# Designing a minibinder against MoaE

The target is the molybdenum cofactor biosynthesis protein MoaE from an unclassified Salinisphaera: MPQPPAHQRLSDEPLDLGTLIAASEGPGFGAMVVFTGTVRADNQGKTVTGLSYSAYRPLAESSLADIEARAAAEHPGTRVLTQHRLGDLVVGDTSVAVVARAGHRAEAFAAARWAIEALKKEVPVFKLEHYADGSQAYLDGCSLNQDSTS

The starting design is an 84-residue minibinder: GRASLTIERENGKLILYVILTGIPAETKQEYKAWVQKKILAQGFPPGSVIIKFDDSDDDDDDDYYLELELNDGGFTARRRRKRR

The two are predicted to dock like this:
């Protein structure tokens, strides 16, 4: 199978998971894992009303492409596609999506997990949280924030 | 290439850690400028933001990073030695 068709990695519009899933298709893949990150209402005791994501697009694009390529290299026989939303999001919106394809389910889960962990560390985005009281705060740039201490 | 942006707060300051590995030189310079412009547009008080760029791809014992400290309308840049 030749290389998959190009897919859009950064979007100013609501993420289109169906289009991403279709772009990932291939005749040898018997399994698919889909992961999404979603804007949550509660963060550290403040009521979150939304998030704004911004990025230097050439670098964010190449970072996502690099993660996809490295996921496939770490998990031979898999295909990983990613997409990250930019702009203004409200609670419930999907901020990031990962589609992993493999011949069988164990490999699909492994590739997805690897890509999710890389996304947490290596996507250079500014994340600005908006709160009900009108205040706002920059958070760590990872869309999959790990505020596990509370 | 790899790129990371980590944002922390320390002693009332916002600290941005930027690590760039295997990124083309032109893209690194454009990104550094873009980050500075973004911070300047936010209106932070002087002295309240530090940006640390670790972008050395020539890893022959390069123990330095570029540190920028926000002032009145710009940044003061210093080349700093890493402590590891």
């Amino acid at each position: 199978m030749p290389q998959p068709p190009a897919h859009q990695r950064l979007s100013d519009e609501p993420l289109d998971l169906g289009t991403l899933i279709a772009a990932s298709e291939g005749p040898g893949f018997g399994a698919m894992v889909v992961f999404t990150g979603t804007v949550r209402a509660d963060n550290q005791g403040k009521t979150v009303t939304g998030l704004s994501y911004s990025a230097y697009r050439p670098l964010a694009e190449s970072s996502l492409a690099d993660i996809e390529a490295r996921a496939a290299a770490e998990h031979p026989g898999t295909r990983v596609l990613t997409q990250h939303r930019l702009g203004d999001l409200v609670v419930g919106d999907t901020s990031v999506a990962v589609v992993a394809r493999a011949g069988h389910r164990a490999e699909a889960f492994a590739a997805a997990r690897w890509a999710i962990e890389a996304l947490k560390k290596e996507v250079p985005v500014f994340k600005l949280e908006h709160y009900a009281d009108g205040s706002q705060a920059y958070l760590d740039g990872c869309s999959l924030n790990q505020d596990s201490t509370s | 290439g790899r790129a990371s942006l980590t944002i922390e707060r320390e002693n009332g300051k916002l600290i941005l850690y930027v690590i760039l590995t295997g990124i083309p030189a032109e893209t690194k310079q454009e990104y550094k400028a873009w980050v500075q412009k973004k911070i300047l547009a936010q209106g932070f008080p002087p002295g309240s933001v530090i940006i640390k760029f670790d972008d050395s791809d020539d890893d022959d014992d390069d123990d330095y990073y570029l540190e920028l400290e926000l002032n009145d309308g710009g940044f003061t840049a210093r080349r700093r030695r890493k402590r590891r």

The target's site includes aromatic Tyr56, Phe126 and Tyr138, aliphatic Leu59 and Pro124, and charged Asp66, Arg70 and Glu122. The binder meets it mainly with two strands and a helix. All complexes here are computer models, and all binding outcomes are predictions drawn from them.

Substitutions are always in the binder. Unless marked otherwise, residues numbered below 50 are the binder's and the rest are the target's.

## 1. Arg2→Glu and Lys38→Tyr

Do Arg2→Glu and Lys38→Tyr leave affinity intact? Yes, predicted affinity is about the same, and neither is kept. On the helix, Lys38 hydrogen-bonds to the target's Ser54; Tyr38 bonds to Tyr138 instead and lies against Ser54 and Phe126. On the first strand, Glu2 loses arginine's contacts with Arg70 and Glu122. A gain and a loss may cancel.

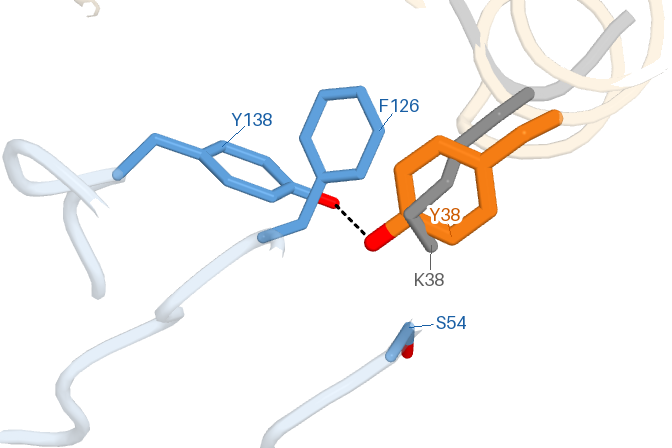
Lys38→Tyr beside Ser54, Phe126 and Tyr138, with the old side chain gray, the new one orange and target residues blue. These views use one predicted model apiece and draw its polar contacts as dashes; a bond that most other predictions lack is treated as absent in the text.

## 2. Leu20→Phe and Tyr31→Phe

What impact do Leu20→Phe and Tyr31→Phe have? Predicted binding is essentially unaffected, so the starting design stays. On the second strand, Phe20 rests on the target's Leu59, which leucine only grazed. Helical Phe31 keeps Tyr56 and Leu59 and adds Phe126, but Gln42 loses its hydrogen bond to Tyr138.

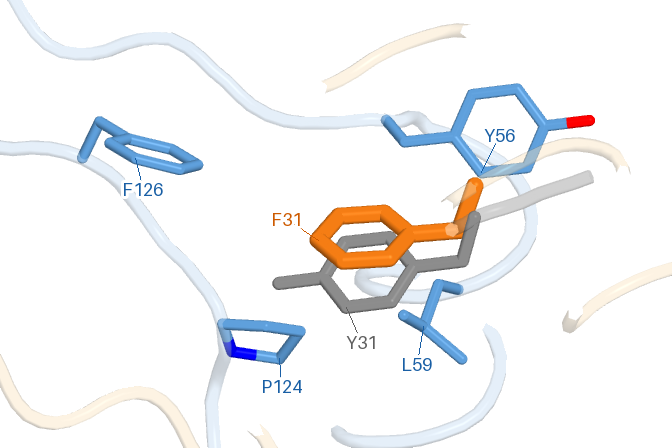
Tyr31→Phe with target residues Tyr56, Leu59, Pro124 and Phe126.

## 3. Ile7→Val and Lys38→Tyr

Would the variant with Ile7→Val and Lys38→Tyr bind more weakly or more strongly? More strongly, the models predict, making it the best design so far. Tyr38 again bonds to the target's Tyr138, which Leu14 also reaches. Val7, on the first strand, gives up isoleucine's packing against Phe126 and Leu139. An aromatic ring plausibly suits this aromatic patch better than lysine, though neither substitution is tested alone.

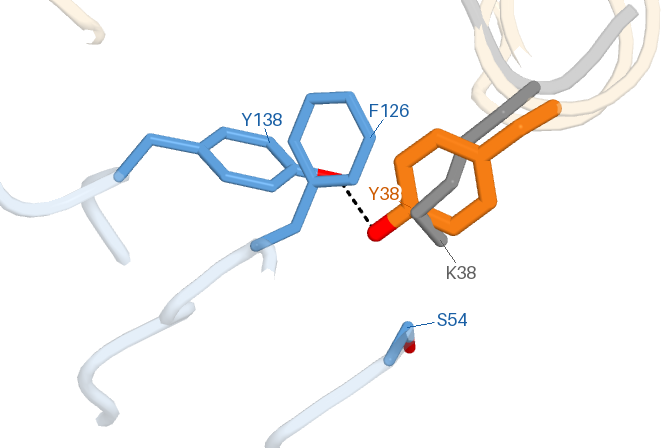
Lys38→Tyr with target residues Ser54, Phe126 and Tyr138.

## 4. Arg2→Gln and Ile23→Phe

Suppose someone swapped in Arg2→Gln and Ile23→Phe: would that be an upgrade? No, it is a predicted downgrade, and is dropped. Gln2 and the loop residue Phe23 settle against the target's Arg70 and Leu59, where their predecessors made only glancing contacts. Elsewhere, however, Arg9 loses a hydrogen bond to the Tyr138 backbone, which may outweigh them.

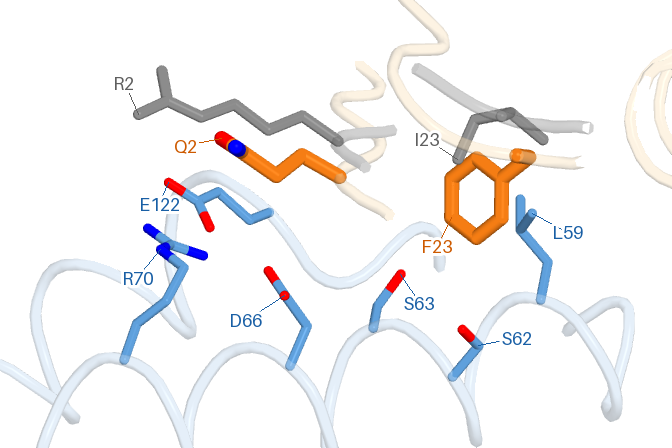
Arg2→Gln and Ile23→Phe with target residues including Leu59, Asp66, Arg70 and Glu122.

## 5. Arg9→Tyr and Gln29→Arg

Do Arg9→Tyr and Gln29→Arg leave affinity unchanged? No, predicted affinity actually increases, and both carry forward. On the first strand, Tyr9 retains arginine's hydrogen bond to the target's Tyr138 backbone and adds packing against Ala137 and Tyr138. Helix position 29 has no lasting contact either way, so tyrosine is the likelier contributor.

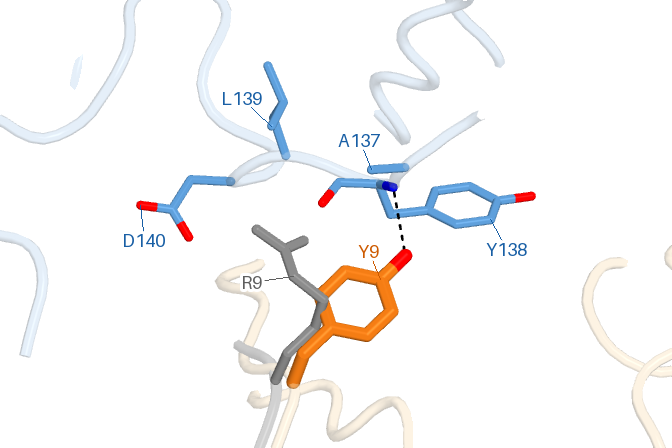
Arg9→Tyr with target residues Ala137, Tyr138, Leu139 and Asp140.

## 6. Ala3→Ser and Leu16→Ile

How do Ala3→Ser and Leu16→Ile affect binding? Predicted strength increases, giving a new best design so far. Ser3 trades alanine's contacts with the target's Leu59 and Pro124 for a hydrogen bond to the Glu122 backbone, perhaps anchoring the first strand. Ile16 touches Phe126 as leucine did, and its branched shape may suit the second strand. Either could contribute.

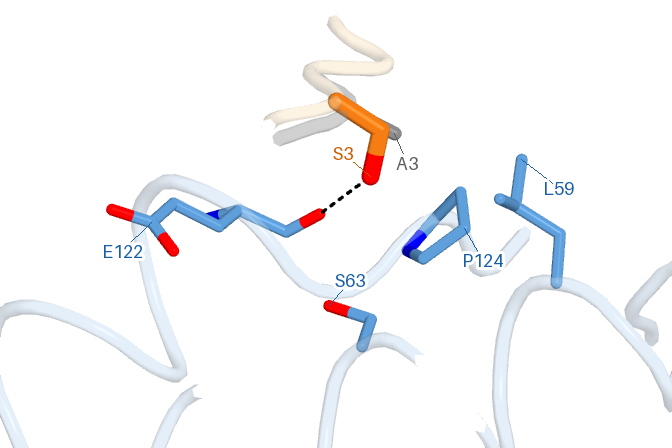
Ala3→Ser with target residues Leu59, Ser63, Glu122 and Pro124.

## 7. Arg2→Ile and Ile16→Leu

Would Arg2→Ile with Ile16→Leu bind more weakly or more strongly? Far more weakly, by prediction, and the pair is discarded. Arg2 now forms a salt bridge with the target's Asp66, despite the like charge of nearby Arg70; uncharged isoleucine holds neither. Leu16 still meets Phe126. The lost bridge is a plausible cause, but reversing position 16 may also cost something.

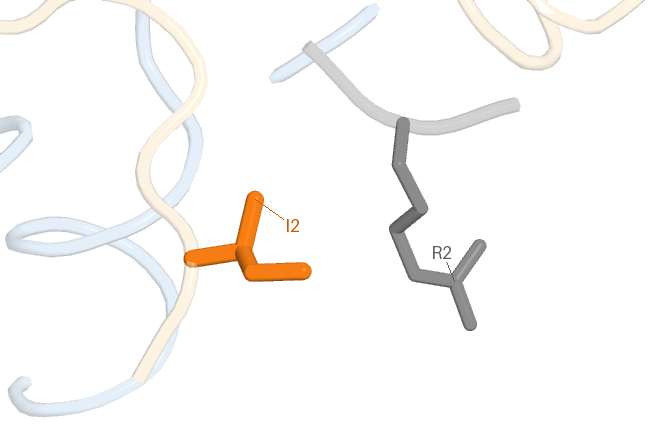
Arg2→Ile, with the old binder overlaid on the new pose and no target residue near enough to draw.

## 8. Ser3→Ala and Tyr9→Arg

Would swapping in Ser3→Ala and Tyr9→Arg be an upgrade? No, the models predict a downgrade, so serine and tyrosine stay. Ala3 regains the target's Leu59 and Pro124 but cannot replace serine's hydrogen bond, while Arg9 only brushes Tyr138. At least one of these two backbone-bonding side chains appears to matter.

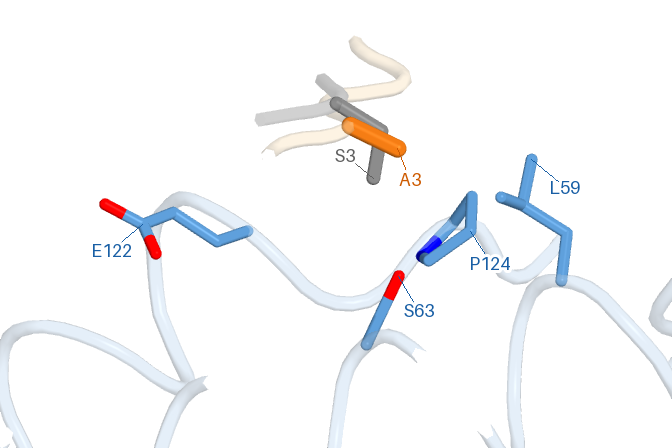
Ser3→Ala with target residues Leu59, Ser63, Glu122 and Pro124.

## 9. Trp34→Asn and Val35→Ile

Do Trp34→Asn and Val35→Ile leave affinity intact? No, predicted affinity drops, and neither is kept. From the helix, Trp34 spans the target's Ser54, Ala55, Tyr56 and Phe126, whereas small, polar Asn34 reaches only Tyr56. Position 35 switches from Phe126 to Tyr56. The binder shifts, and Leu5 also leaves Phe126, suggesting that the broad ring helps seat it.

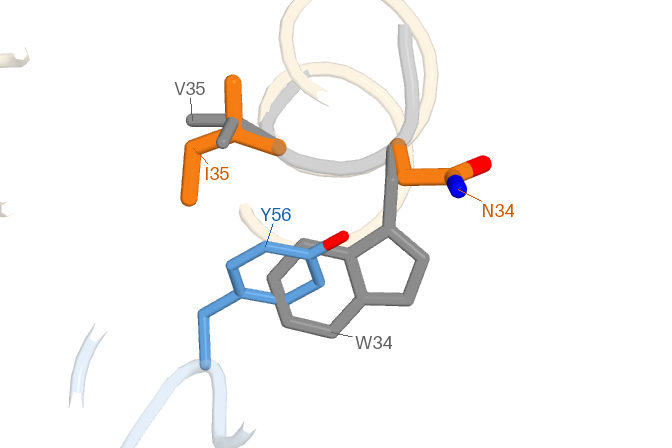
Trp34→Asn and Val35→Ile near target Tyr56, with the old binder overlaid on the new pose.

## 10. Val18→Thr and Leu66→Glu

What impact do the binder's Val18→Thr and Leu66→Glu have? Predicted binding hardly changes, and the best design so far stands. These positions, on the second and fourth strands, make no persistent target contact before or after, which probably explains why polar replacements are tolerated.

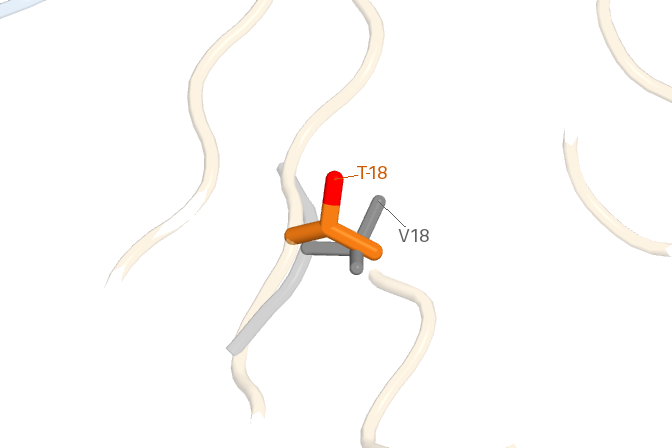
Val18→Thr, with no target residue near enough to draw.

## 11. Tyr31→Val and Tyr38→Ala

Would Tyr31→Val with Tyr38→Ala bind more weakly or more strongly? More weakly, the models suggest, so both tyrosines remain. Val31 still touches the target's Tyr56 and Leu59. Ala38, however, loses the packing and hydrogen bond at Tyr138, leaves Ser54 and scarcely reaches Phe126, making it the likelier culprit.

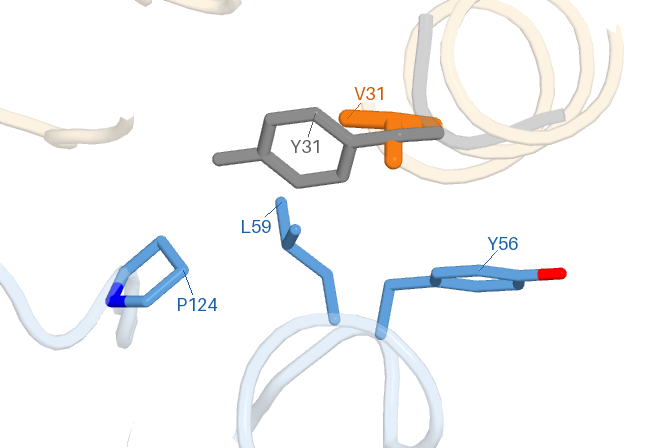
Tyr31→Val with target residues Tyr56, Leu59 and Pro124.

## 12. Leu5→Glu and Ile23→Val

Suppose Leu5→Glu and Ile23→Val went in: would binding benefit? No, this is a large predicted downgrade, and is rejected. Val23 keeps the target's Leu59. Glu5 occupies leucine's place against Pro124 and Phe126, even adding a backbone hydrogen bond to Gly141. But a charge against nonpolar rings is probably costly, and neighboring Ser3 loses its bond to Glu122.

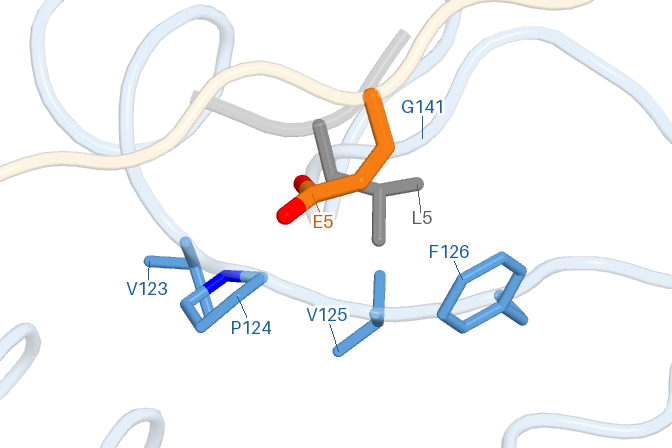
Leu5→Glu with target residues including Pro124, Phe126 and Gly141.

## 13. Arg2→Lys and Trp34→Leu

Do Arg2→Lys and Trp34→Leu preserve affinity? No, predicted affinity falls sharply, and both are discarded. The model cannot place this binder reliably, so its contacts are unknown. Lysine keeps the positive charge, while leucine is much smaller than tryptophan, so reduced coverage of the target's Tyr56 and Phe126 is a tentative explanation.

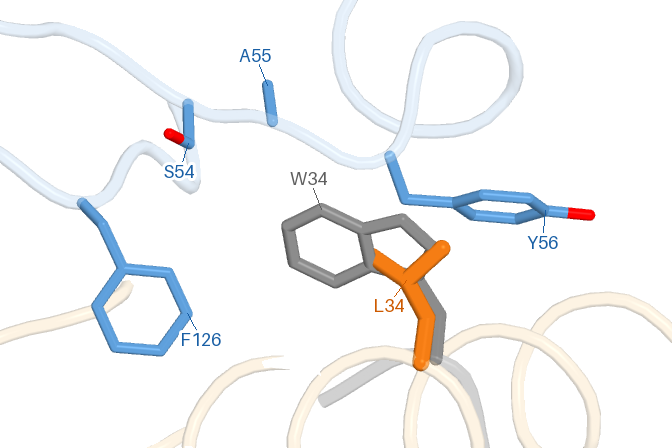
Trp34→Leu with target residues Ser54, Ala55, Tyr56 and Phe126.

## 14. Ile23→Leu and Tyr38→Ala

How do Ile23→Leu and Tyr38→Ala affect binding? Predicted strength decreases, and neither carries forward. Leu23 preserves contact with the target's Leu59, while Ala38 again gives up Ser54 and Tyr138. Seeing this decline with two different partner substitutions strengthens the case for Tyr38.

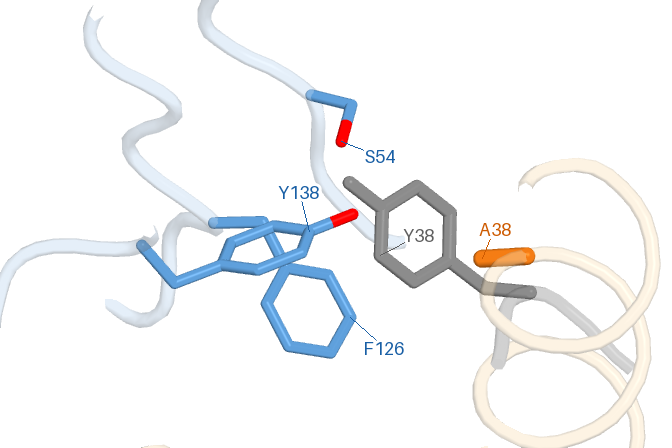
Tyr38→Ala with target residues Ser54, Phe126 and Tyr138.

## 15. Leu5→Asn and Val7→Leu

Would Leu5→Asn with Val7→Leu bind more weakly or more strongly? Much more weakly, by prediction, so the pair is dropped. Polar Asn5 keeps the target's Pro124 but loses Phe126. Val7 by now touches Tyr138, Leu139 and Asp140, whereas Leu7 keeps only Tyr138. With Ser3's hydrogen bond also gone, the first strand seems to fit less well along its length.

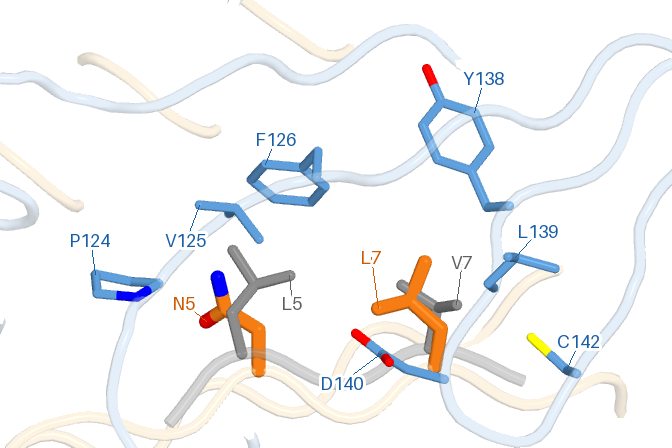
Leu5→Asn and Val7→Leu with target residues including Pro124, Phe126, Tyr138, Leu139 and Asp140.

## 16. Thr6→Val and Tyr38→Ile

Would introducing Thr6→Val and Tyr38→Ile be an upgrade? No, it is a steep predicted downgrade, and is set aside. Val6, on the first strand, loses threonine's contact with the target's Cys142. Ile38 only skims Phe126 and Tyr138 and has no hydroxyl for hydrogen bonding. Hydrophobicity alone seems insufficient at position 38, though Val6 may share the blame.

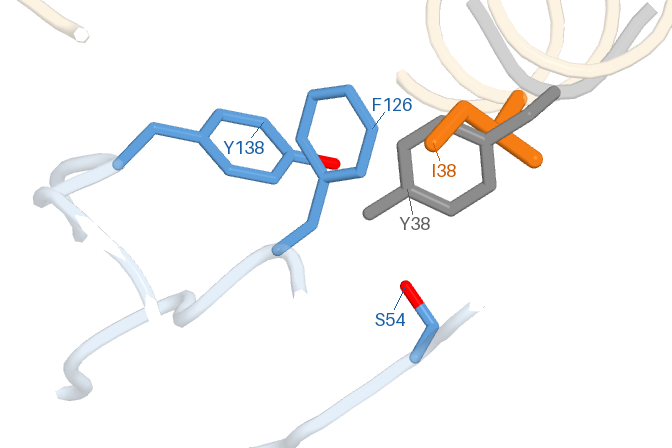
Tyr38→Ile with target residues Ser54, Phe126 and Tyr138.

## 17. Leu5→Ala and Tyr9→Phe

Do Leu5→Ala and Tyr9→Phe leave affinity intact? No, predicted affinity drops steeply, and neither is kept. Short Ala5 retains the target's Phe126 but loses Pro124. Phe9 makes no stable contact, suggesting that tyrosine's hydroxyl holds the ring beside Ala137 and Tyr138. The two effects cannot be separated here.

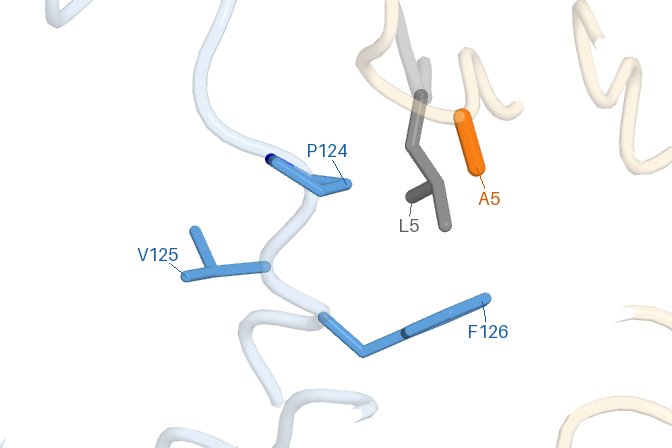
Leu5→Ala with target residues Pro124, Val125 and Phe126.

## What this target wants

The best design overall is candidate 6: GRSSLTVEYENGKLIIYVILTGIPAETKREYKAWVQKYILAQGFPPGSVIIKFDDSDDDDDDDYYLELELNDGGFTARRRRKRR

It carries Ala3→Ser, Ile7→Val, Arg9→Tyr, Leu16→Ile, Gln29→Arg and Lys38→Tyr. Its interface is modeled with confidence, and it is predicted to bind far better than the starting design.

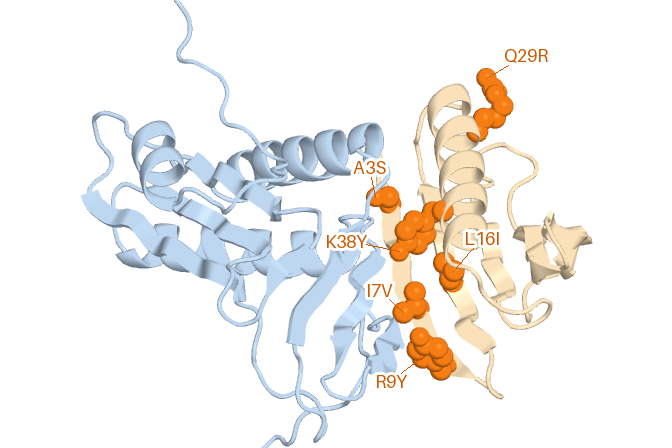
The final complex, with the target pale blue, the binder pale orange and side chains that differ from the start as orange spheres.

The predictions favor nonpolar and aromatic coverage of the target's Tyr56, Pro124, Phe126 and Tyr138. On the binder, that means leucine at 5, a broad tryptophan at 34, and a tyrosine at 38 that both packs and hydrogen-bonds, supported by Val7 and Ile16. Around this core, they favor hydroxyls at Ser3 and Tyr9 for bonding to the target's backbone, and Arg2 for pairing with Asp66.

Because substitutions come in pairs, these individual preferences are inferences. The predictions argue against charged, polar or tiny side chains at 5, smaller ones at 34, and aliphatic ones at 38. Extra bulk against the target's Leu59 brings no predicted gain in the pairs tried.